Researcher: This site on a thioesterase family protein from Erysipelotrichaceae mixes an exposed strand, hydrophobic side chains and a loop bearing opposite charges. How does an antibody Fv satisfy all of that at once?

The target is: MELYSVIYRTVEAENLAMVMKSGDLPVLATPQMIAWMEEASCKIAQTKEGYNTVGISMNVSHDAPSPLHARIRIVSHLLEVQGKIYTFEVSAYCGDTCIGKGVHKRAAVNRERFMAKLN

The starting Fv is: VH: EVQLVESGAEVVKPGASVKMSCKASGYTFTDYFMHWIKQTPGQGLEWIGAIKPGADIFSYTQKFKVKATLTSDKSSSTAYMQLSSLTSEDSAVYFCARLFEGDKTDGDYWGQGTSVTVSS VL: DIVMTQSPASLTVSLGQRATISCRASKSVIYLDENELHWYQQRPGQPPKLLIYLASKLASGVPARFNGSGSGTDFTLNIHPVEEEDAATYYCQHAHLLDYTFGSGTKLEIK

The predicted pose of the binder on its target:
């Protein structure tokens, strides 16, 4: 299975660790990079009518900092689907440098049943 | 009405590459995957892969991931497939198609097919 | 990888009779309680056309003489009564998460 999603994002002020309160420096926040990895994964987390996927784990490293206005390329690769569990390999790049990578898992859920549990 | 018009027949030599096109009309090009299917006499239909224009989402079968490259041009509503390092095994008719996607579509639409002949 | 095996490879049926075509998947095609198995018809000189989706549902404009059945790994396409325009090759297909596999094909001839 060679299913991939690629998205591009530019580091803006709202994405900086100091602004997101995830650190004290003006560099891309780790949770923001992770959010982009999840976004890319959602694009290839195909299900059926009446179903959605929900994130259940994210195990990644943030291996290099990125400054304001850096252009980030995020790649998600669907590795396998076992039952309702989707496993993705996620990575992010600034130019040729891999700035982060890891594994993300999502579960397919019935939308109506899932939301009903919150009431 | 939905139409998929493919480029014309190709006769090429072994080791060369070929790039064929599929021009779409009658629907929003970026809303649907464009699929490519190989047909050889006696071997039937083989799915090669698909691309969703504008979203940079793509899938290939393992067999074709090195052989085929899928691209698209949103401004011309045209999908492309390039086949590399051609051999006689690559001689076939190649279809582009917008396949059934559940509640998003009311059917499938196919191009007329592009014949590729690899001859020494 | 899933393998889709059809039988017979070809058959000849008299006008007005029943044609029965089988498709076997190497593993279950059930995903989220649905059989992700489809049938295509390809008449000579034409591209394929969707005939049956999700094992048993008729595609738009397909006459009721076409009937799909089965679940899991074993599926059947029935055509009754067979008409002249049904002379074609029929393919089953598994489609899962943008990973598509066609069956080996069955050629139907009318005598």
């Amino acid at each position: 299975m060679e299913l991939y999603s690629v998205i591009y994002r530019t580091v803006e002020a709202e994405n900086l660790a100091m602004v997101m309160k995830s650190g004290d420096l003006p560099v891309l926040a780790t949770p923001q990079m992770i959010a982009w990895m999840e976004e890319a994964s959602c694009k290839i987390a195909q299900t059926k009518e009446g179903y959605n996927t929900v994130g259940i784990s994210m195990n990644v490293s943030h291996d290099a900092p990125s400054p304001l206005h850096a252009r980030i390329r995020i790649v998600s690769h669907l590795l396998e689907v076992q039952g309702k569990i989707y496993t993705f390999e996620v990575s992010a790049y600034c130019g040729d440098t891999c700035i982060g990578k890891g594994v993300h898992k999502r579960a397919a859920v019935n939308r109506e049943r899932f939301m009903a549990k919150l009431n | 009405e939905v139409q998929l018009v493919e480029s014309g027949a190709e006769v090429v030599k072994p080791g060369a590459s070929v790039k064929m096109s599929c021009k779409a009309s009658g629907y929003t090009f970026t809303d649907y995957f464009m699929h490519w299917i190989k047909q050889t006499p006696g071997q039937g239909l083989e799915w090669i892969g698909a691309i969703k224009p504008g979203a940079d989402i793509f899938s290939y079968t393992q067999k074709f991931k090195v052989k085929a490259t899928l691209t698209s041009d949103k401004s011309s509503s045209t999908a492309y497939m390039q086949l590399s390092s051609l051999t006689s095994e690559d001689s076939a008719v190649y279809f582009c198609a917008r396949l059934f996607e559940g509640d998003k579509t009311d059917g499938d639409y196919w191009g007329q097919g592009t014949s590729v002949t690899v001859s020494s | 990888d899933i393998v889709m095996t059809q039988s017979p490879a070809s058959l000849t049926v008299s006008l007005g009779q029943r044609a029965t075509i089988s498709c076997r998947a190497s593993k279950s095609v059930i995903y989220l309680d649905e059989n992700e198995l489809h049938w295509y018809q390809q008449r000579p000189g034409q591209p394929p056309k969707l005939l049956i989706y999700l094992a048993s549902k008729l595609a738009s404009g397909v006459p009721a003489r076409f009937n799909g059945s089965g679940s899991g790994t074993d599926f059947t396409l029935n055509i009754h009564p067979v008409e002249e325009e049904d002379a074609a090759t029929y393919y089953c297909q598994h489609a899962h998460l943008l990973d598509y596999t066609f069956g080996s094909g069955t050629k139907l001839e009318i005598k």

Modeller: The structures and effects here all come from computation, judged at the interface, and none is measured. Numbering is sequential along each chain. Initially, VH Asp56 and Phe58 form backbone hydrogen bonds with target Val6 and Tyr4, while VL Glu34 and Glu36 form salt bridges with target Lys48.

Researcher: What does VL p.Tyr31Val + p.Leu32Ile + p.Glu34Trp do?

Modeller: It ranks lower than the start. In CDR-L1, Tyr31 hydrogen-bonds to target Tyr86, Leu32 rests against target Lys48, Tyr51 and Lys84, and Glu34 supplies its salt bridge. Valine lacks the hydroxyl and tryptophan the charge, but the variant has no reliable placement, so the cause is uncertain.

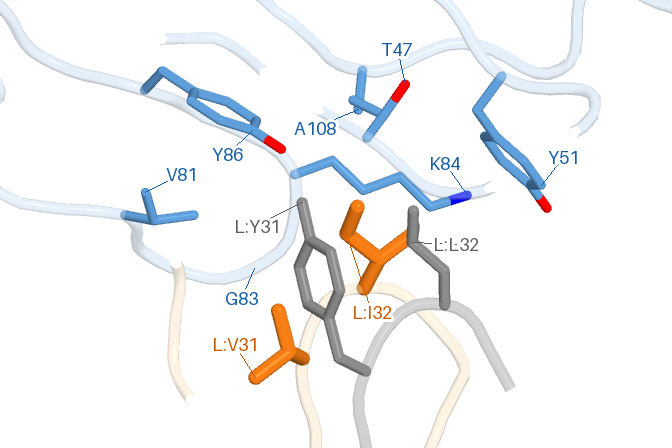
VL p.Tyr31Val + p.Leu32Ile near target Tyr51, Val81 and Tyr86, with old side chains gray, new ones orange and target residues blue. Throughout, dashed lines are the polar contacts of just the one model drawn; the description keeps to bonds found in a majority of the models.

Researcher: And VH p.Gly102Ser?

Modeller: It ranks about level with the start, which stays the incumbent. This CDR-H3 glycine has no stable contact, and serine only grazes target Thr47 and Lys48, apparently too lightly to matter.

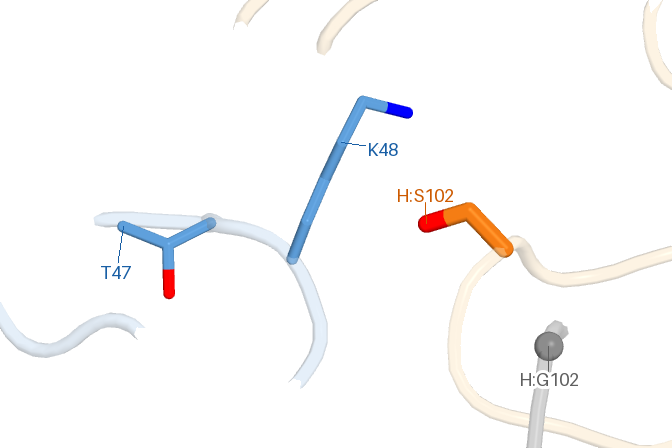
VH p.Gly102Ser beside target Thr47 and Lys48.

Researcher: How about VH p.Phe58Trp + p.Ser59Asn + VL p.Glu34Gln?

Modeller: That is predicted to bind worse. VH Phe58 and Ser59 lie against target Tyr4 and Leu3, and both grow, while VL Glu34 loses the charge that pairs with target Lys48. Crowding or lost attraction could contribute, but the new geometry is unresolved.

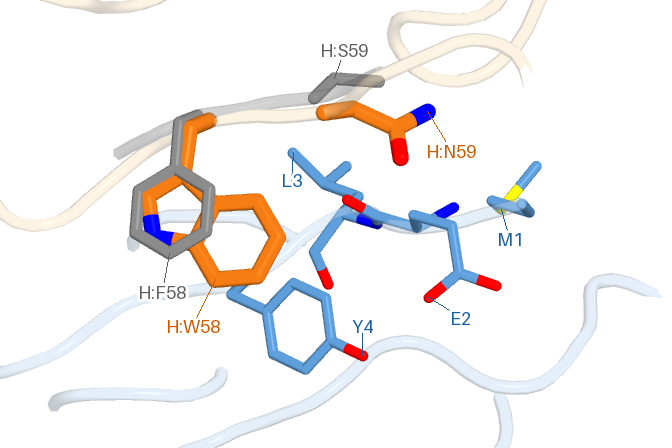
VH p.Phe58Trp + p.Ser59Asn laid onto the earlier design's pose, by target Leu3 and Tyr4.

Researcher: What of VH p.Asp103Asn + VL p.Asp33Leu?

Modeller: The pair is expected to hurt. VH Asp103 sits near the like charge of target Glu49, and VL Asp33 brushes target Tyr51. Asparagine should ease that repulsion, so the contacts don't explain the result, and no dependable pose emerges.

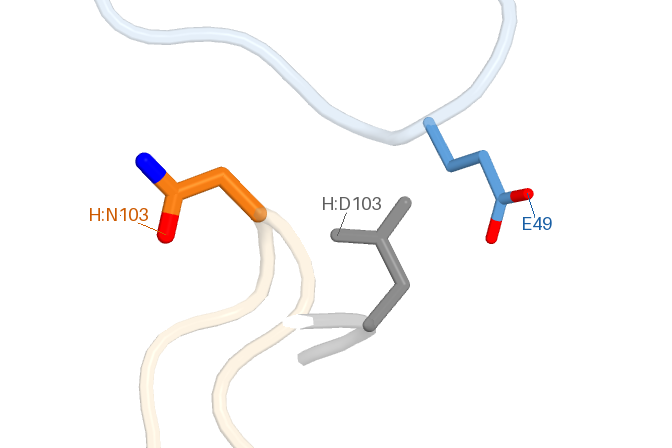
VH p.Asp103Asn laid onto the earlier design's pose, near target Glu49.

Researcher: Take VH p.Ser59Ala + p.Asp103Phe + VL p.Leu97Pro.

Modeller: This ranks higher and becomes the incumbent. VH Ala59 keeps the contact with target Leu3, and VH Phe103 rests against target Glu49 without repelling it. In CDR-L3, Leu97 sat against target Met1, Gln46, Val81 and Tyr86, whereas proline makes only light contact. VH Trp47 reaches target Met1, VL Tyr31 gains a hydrogen bond to the target Gln46 backbone, and VL Glu34 loses its salt bridge. Charge relief and a stiffer loop may both help, but no change is isolated.

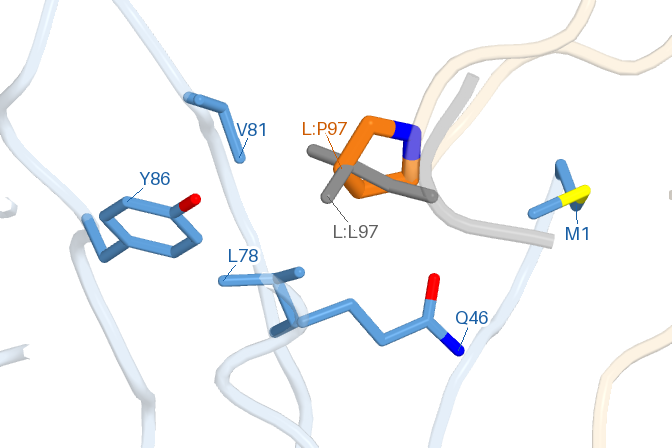
VL p.Leu97Pro among target Met1, Gln46, Leu78, Val81 and Tyr86.

Researcher: From there, VH p.Phe103Ser?

Modeller: The ranking hardly moves, and Phe103 stays. Serine trades the ring's contact with target Glu49 for a hydrogen bond, and VL Leu32 gains a backbone hydrogen bond to target Lys48. An aromatic ring therefore seems unnecessary here.

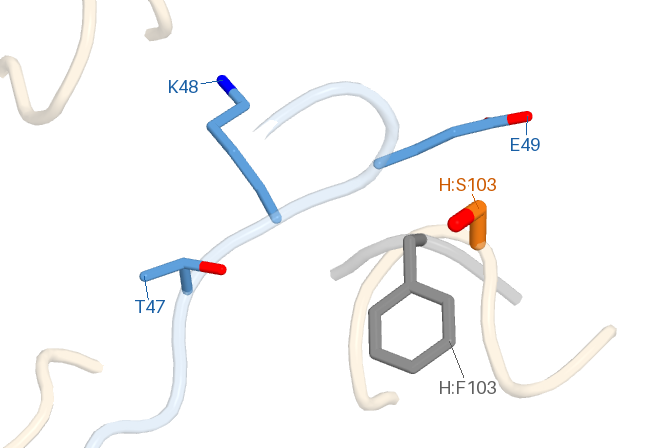
VH p.Phe103Ser near target Lys48 and Glu49.

Researcher: What happens with VH p.Ala55Trp + VL p.Leu54Ile?

Modeller: It is computed to be unfavorable. VH Ala55 skims target Val6 and Lys43, and tryptophan leans on Lys43. VL position 54 makes no lasting contact either way, and VL Glu34 regains its salt bridge. These contacts leave the decline unexplained.

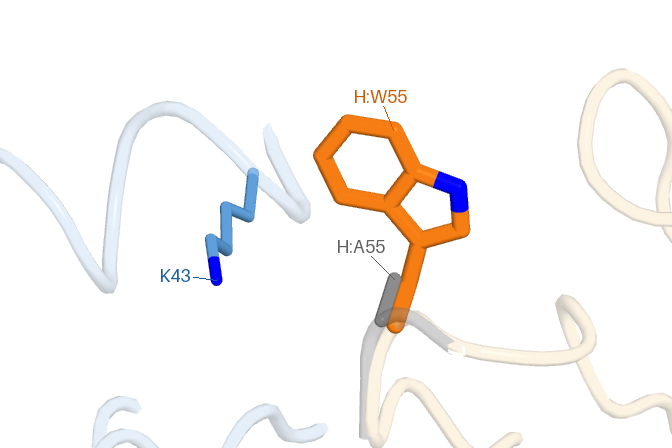
VH p.Ala55Trp beside target Lys43.

Researcher: And VH p.Gly102Arg + VL p.Tyr31Gly + p.Leu98Phe?

Modeller: This ranks far lower. Arginine puts a positive charge near target Lys48. Glycine removes the side chain through which VL Tyr31 bonds to target Tyr86 and Gln46, and phenylalanine adds bulk where VL Leu98 meets target Leu78 and Glu80. Any could be costly, but the complex is too uncertain to say which.

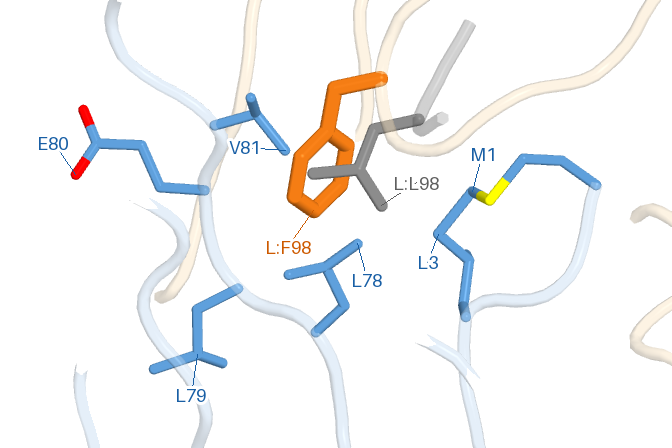
VL p.Leu98Phe near target Leu78, Glu80 and Val81.

Researcher: How does VH p.Phe103Tyr + VL p.Leu32Tyr + p.Glu34Asp fare?

Modeller: Predicted binding is much worse. VH Phe103, against target Glu49, gains a hydroxyl. VL Leu32 nestles among target Lys48, Tyr51 and Ala108, where a ring may not fit, and aspartate shortens VL Glu34's reach toward Lys48. Without a trustworthy pose, these remain guesses.

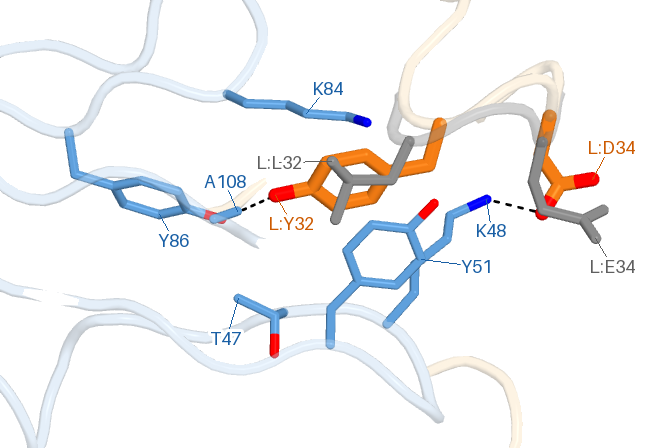
VL p.Leu32Tyr + p.Glu34Asp near target Lys48, Tyr51 and Ala108.

Researcher: What about VL p.Tyr31Asp + p.Pro97Thr?

Modeller: These are expected to hurt. VL Asp31 contacts target Lys48 and makes a backbone hydrogen bond with it, but loses tyrosine's bonds to target Gln46 and Tyr86. VL Thr97 settles against target Val81, while VL Leu98 shifts from target Leu78 and Glu80 to Leu3. The new contacts apparently don't repay the old.

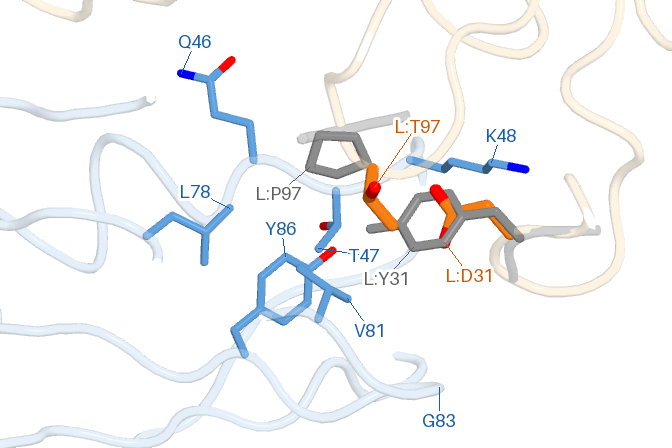
VL p.Tyr31Asp + p.Pro97Thr near target Lys48, Val81 and Tyr86.

Researcher: Consider VH p.Asp56Gly + VL p.Tyr31His.

Modeller: It ranks far higher and is the new incumbent. VH Gly56 keeps the backbone hydrogen bond to target Val6, which needs no side chain, and VH Phe58 now touches Val6 too. VL His31 gives up the bond to target Gln46, keeps the one to Tyr86 and lies against Lys48. Glycine's flexibility may ease strand pairing, and the smaller ring may fit better, but their shares can't be separated.

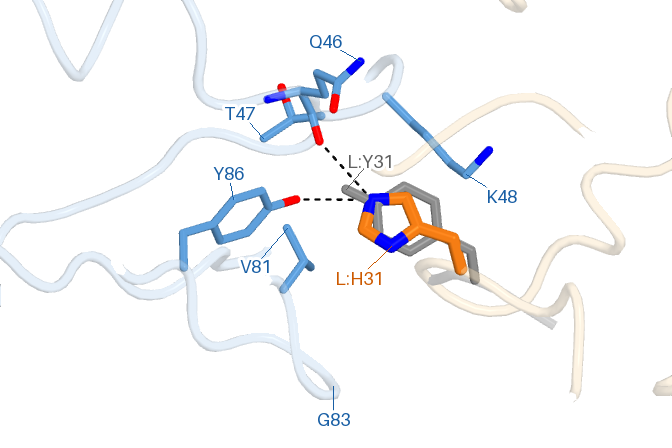
VL p.Tyr31His by target Gln46, Lys48 and Tyr86.

Researcher: What does VH p.Phe33Trp do on that background?

Modeller: It is predicted to bind worse. This CDR-H1 phenylalanine has no persistent contact, while tryptophan reaches target Leu3 and VH Ile57 picks up target Ser5. The added contacts don't account for a loss, though the larger ring might strain its surroundings.

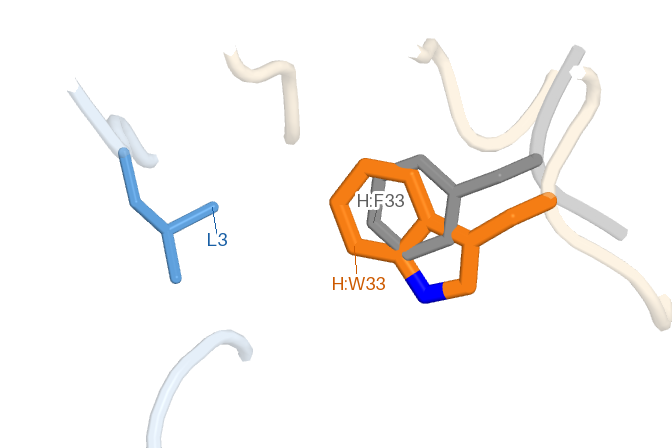
VH p.Phe33Trp beside target Leu3.

Researcher: And VH p.Gly102Ser + VL p.Glu34Asp?

Modeller: That combination ranks lower. VH Ser102 just brushes target Lys48. VL Asp34 forms a salt bridge with that lysine where glutamate merely touched it, but VL Glu36 loses its own bridge and VL His31 loses its Lys48 contact. Serine alone was neutral in the starting design, which tentatively implicates aspartate.

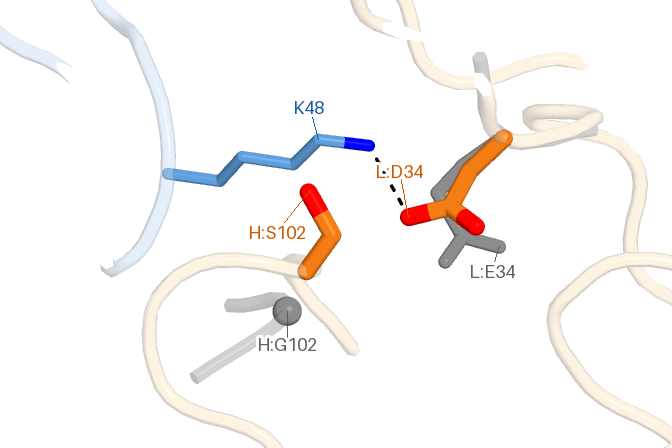
VH p.Gly102Ser + VL p.Glu34Asp around target Lys48.

Researcher: What about VL p.Asp99Ser?

Modeller: The change is computed to be favorable and is carried forward. Either residue only skims target Met1, and VH Ala59 and VL Leu98 lose contact with that methionine, while VL His96 leaves target Gln46. Contacts don't explain the gain. Perhaps an unpaired charge is costly at this edge.

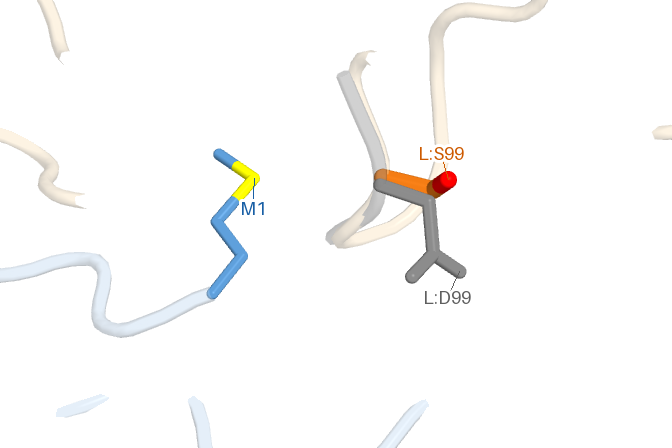
VL p.Asp99Ser near target Met1.

Researcher: Then VL p.His31Tyr + p.Ser99Thr?

Modeller: It ranks far below the incumbent. VL Tyr31 keeps the bond to target Tyr86, bonds to the Gln46 backbone and touches Lys48, but VL Asp33 loses its hydrogen bond to target Tyr51. VL Thr99, like serine, grazes target Met1. The larger ring may displace CDR-L1, although threonine could also be responsible.

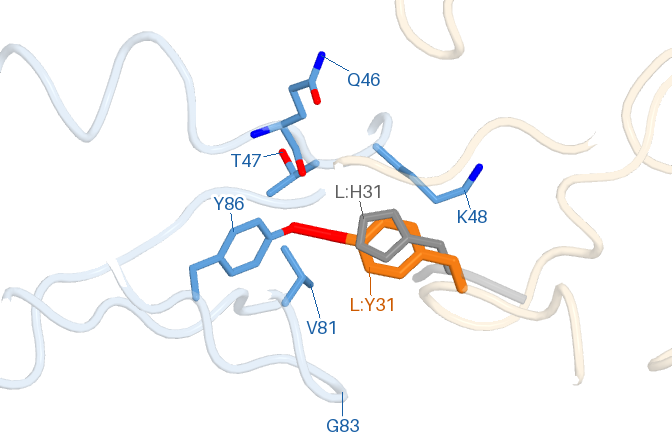
VL p.His31Tyr by target Gln46, Lys48 and Tyr86.

Researcher: How about VH p.Ala59Ile?

Modeller: Isoleucine is expected to hurt. It keeps alanine's contact with target Leu3 and adds Met1, and VH Ala55 gains a backbone hydrogen bond to target Lys43. However, VH Phe58 loses target Val6, suggesting that the branched side chain nudges the paired strands out of their preferred fit.

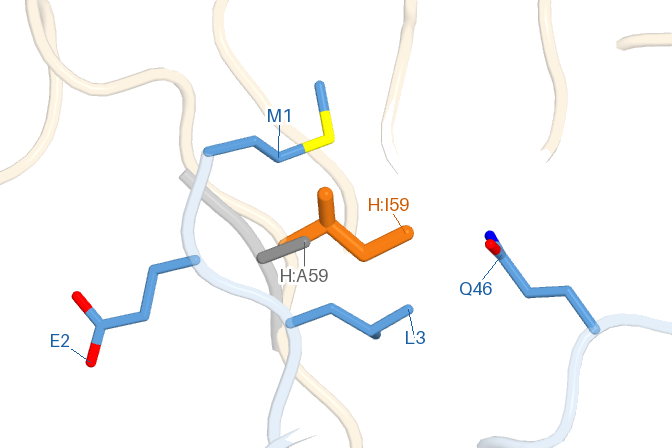
VH p.Ala59Ile near target Met1 and Leu3.

Researcher: And VH p.Ile57Leu + VL p.Pro97Tyr?

Modeller: This is predicted to bind far worse. VH Ile57 lies against helical target Lys43 and Ile44, and VL Pro97 against target Val81. Leucine branches differently, and tyrosine adds bulk while removing proline's constraint. No credible pose remains to show which matters.

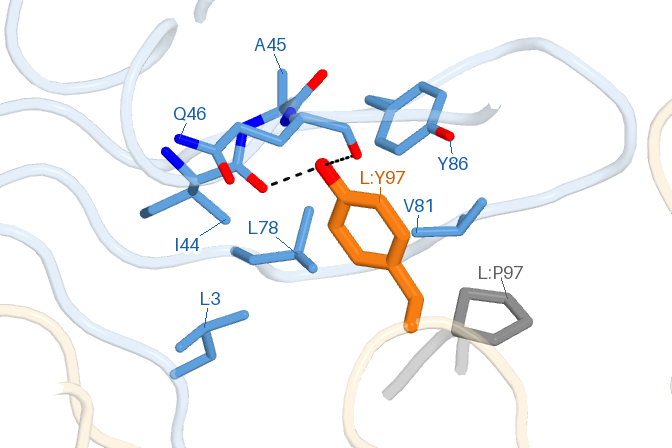
VL p.Pro97Tyr near target Gln46, Leu78 and Val81.

Researcher: Which design is best overall, and what does this target want?

Modeller: The best carries VH p.Asp56Gly + p.Ser59Ala + p.Asp103Phe + VL p.Tyr31His + p.Leu97Pro + p.Asp99Ser. It ranks far above the start, with a confidently predicted interface.

Its sequence is: VH: EVQLVESGAEVVKPGASVKMSCKASGYTFTDYFMHWIKQTPGQGLEWIGAIKPGAGIFAYTQKFKVKATLTSDKSSSTAYMQLSSLTSEDSAVYFCARLFEGFKTDGDYWGQGTSVTVSS VL: DIVMTQSPASLTVSLGQRATISCRASKSVIHLDENELHWYQQRPGQPPKLLIYLASKLASGVPARFNGSGSGTDFTLNIHPVEEEDAATYYCQHAHPLSYTFGSGTKLEIK

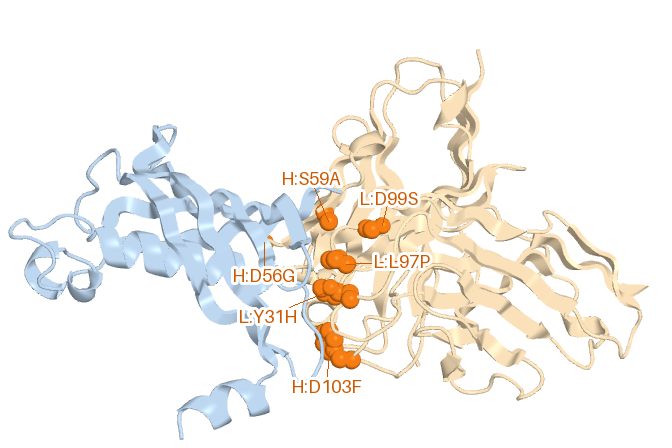
The whole final complex, target pale blue and binder pale orange, with side chains that differ from the start as orange spheres.

Modeller: The predictions favor backbone pairing of VH Gly56, Phe58 and Tyr60 with target Val6, Tyr4 and Glu2. Along that strand, they favor hydrophobic VH Ile57 against target Lys43 and Ile44, aromatic VH Phe58 over Tyr4 and Val6, and a small residue at VH 59 beside Leu3.

In VL, the favored arrangement has compact, polar His31 bonding to target Tyr86, aliphatic Leu32 against Lys48 and Tyr51, Asp33 bonding to Tyr51, and long acidic Glu34 and Glu36 around Lys48. VL Pro97 and Leu98 cover the patch at target Val81. Several of these preferences rest on grouped changes and remain tentative.

The predictions favor serine over aspartate at VL 99 and probably an uncharged residue at VH 103, facing target Glu49. They argue against enlarging VH 33 or 59 just to touch more of the target, since both variants add contacts yet rank lower.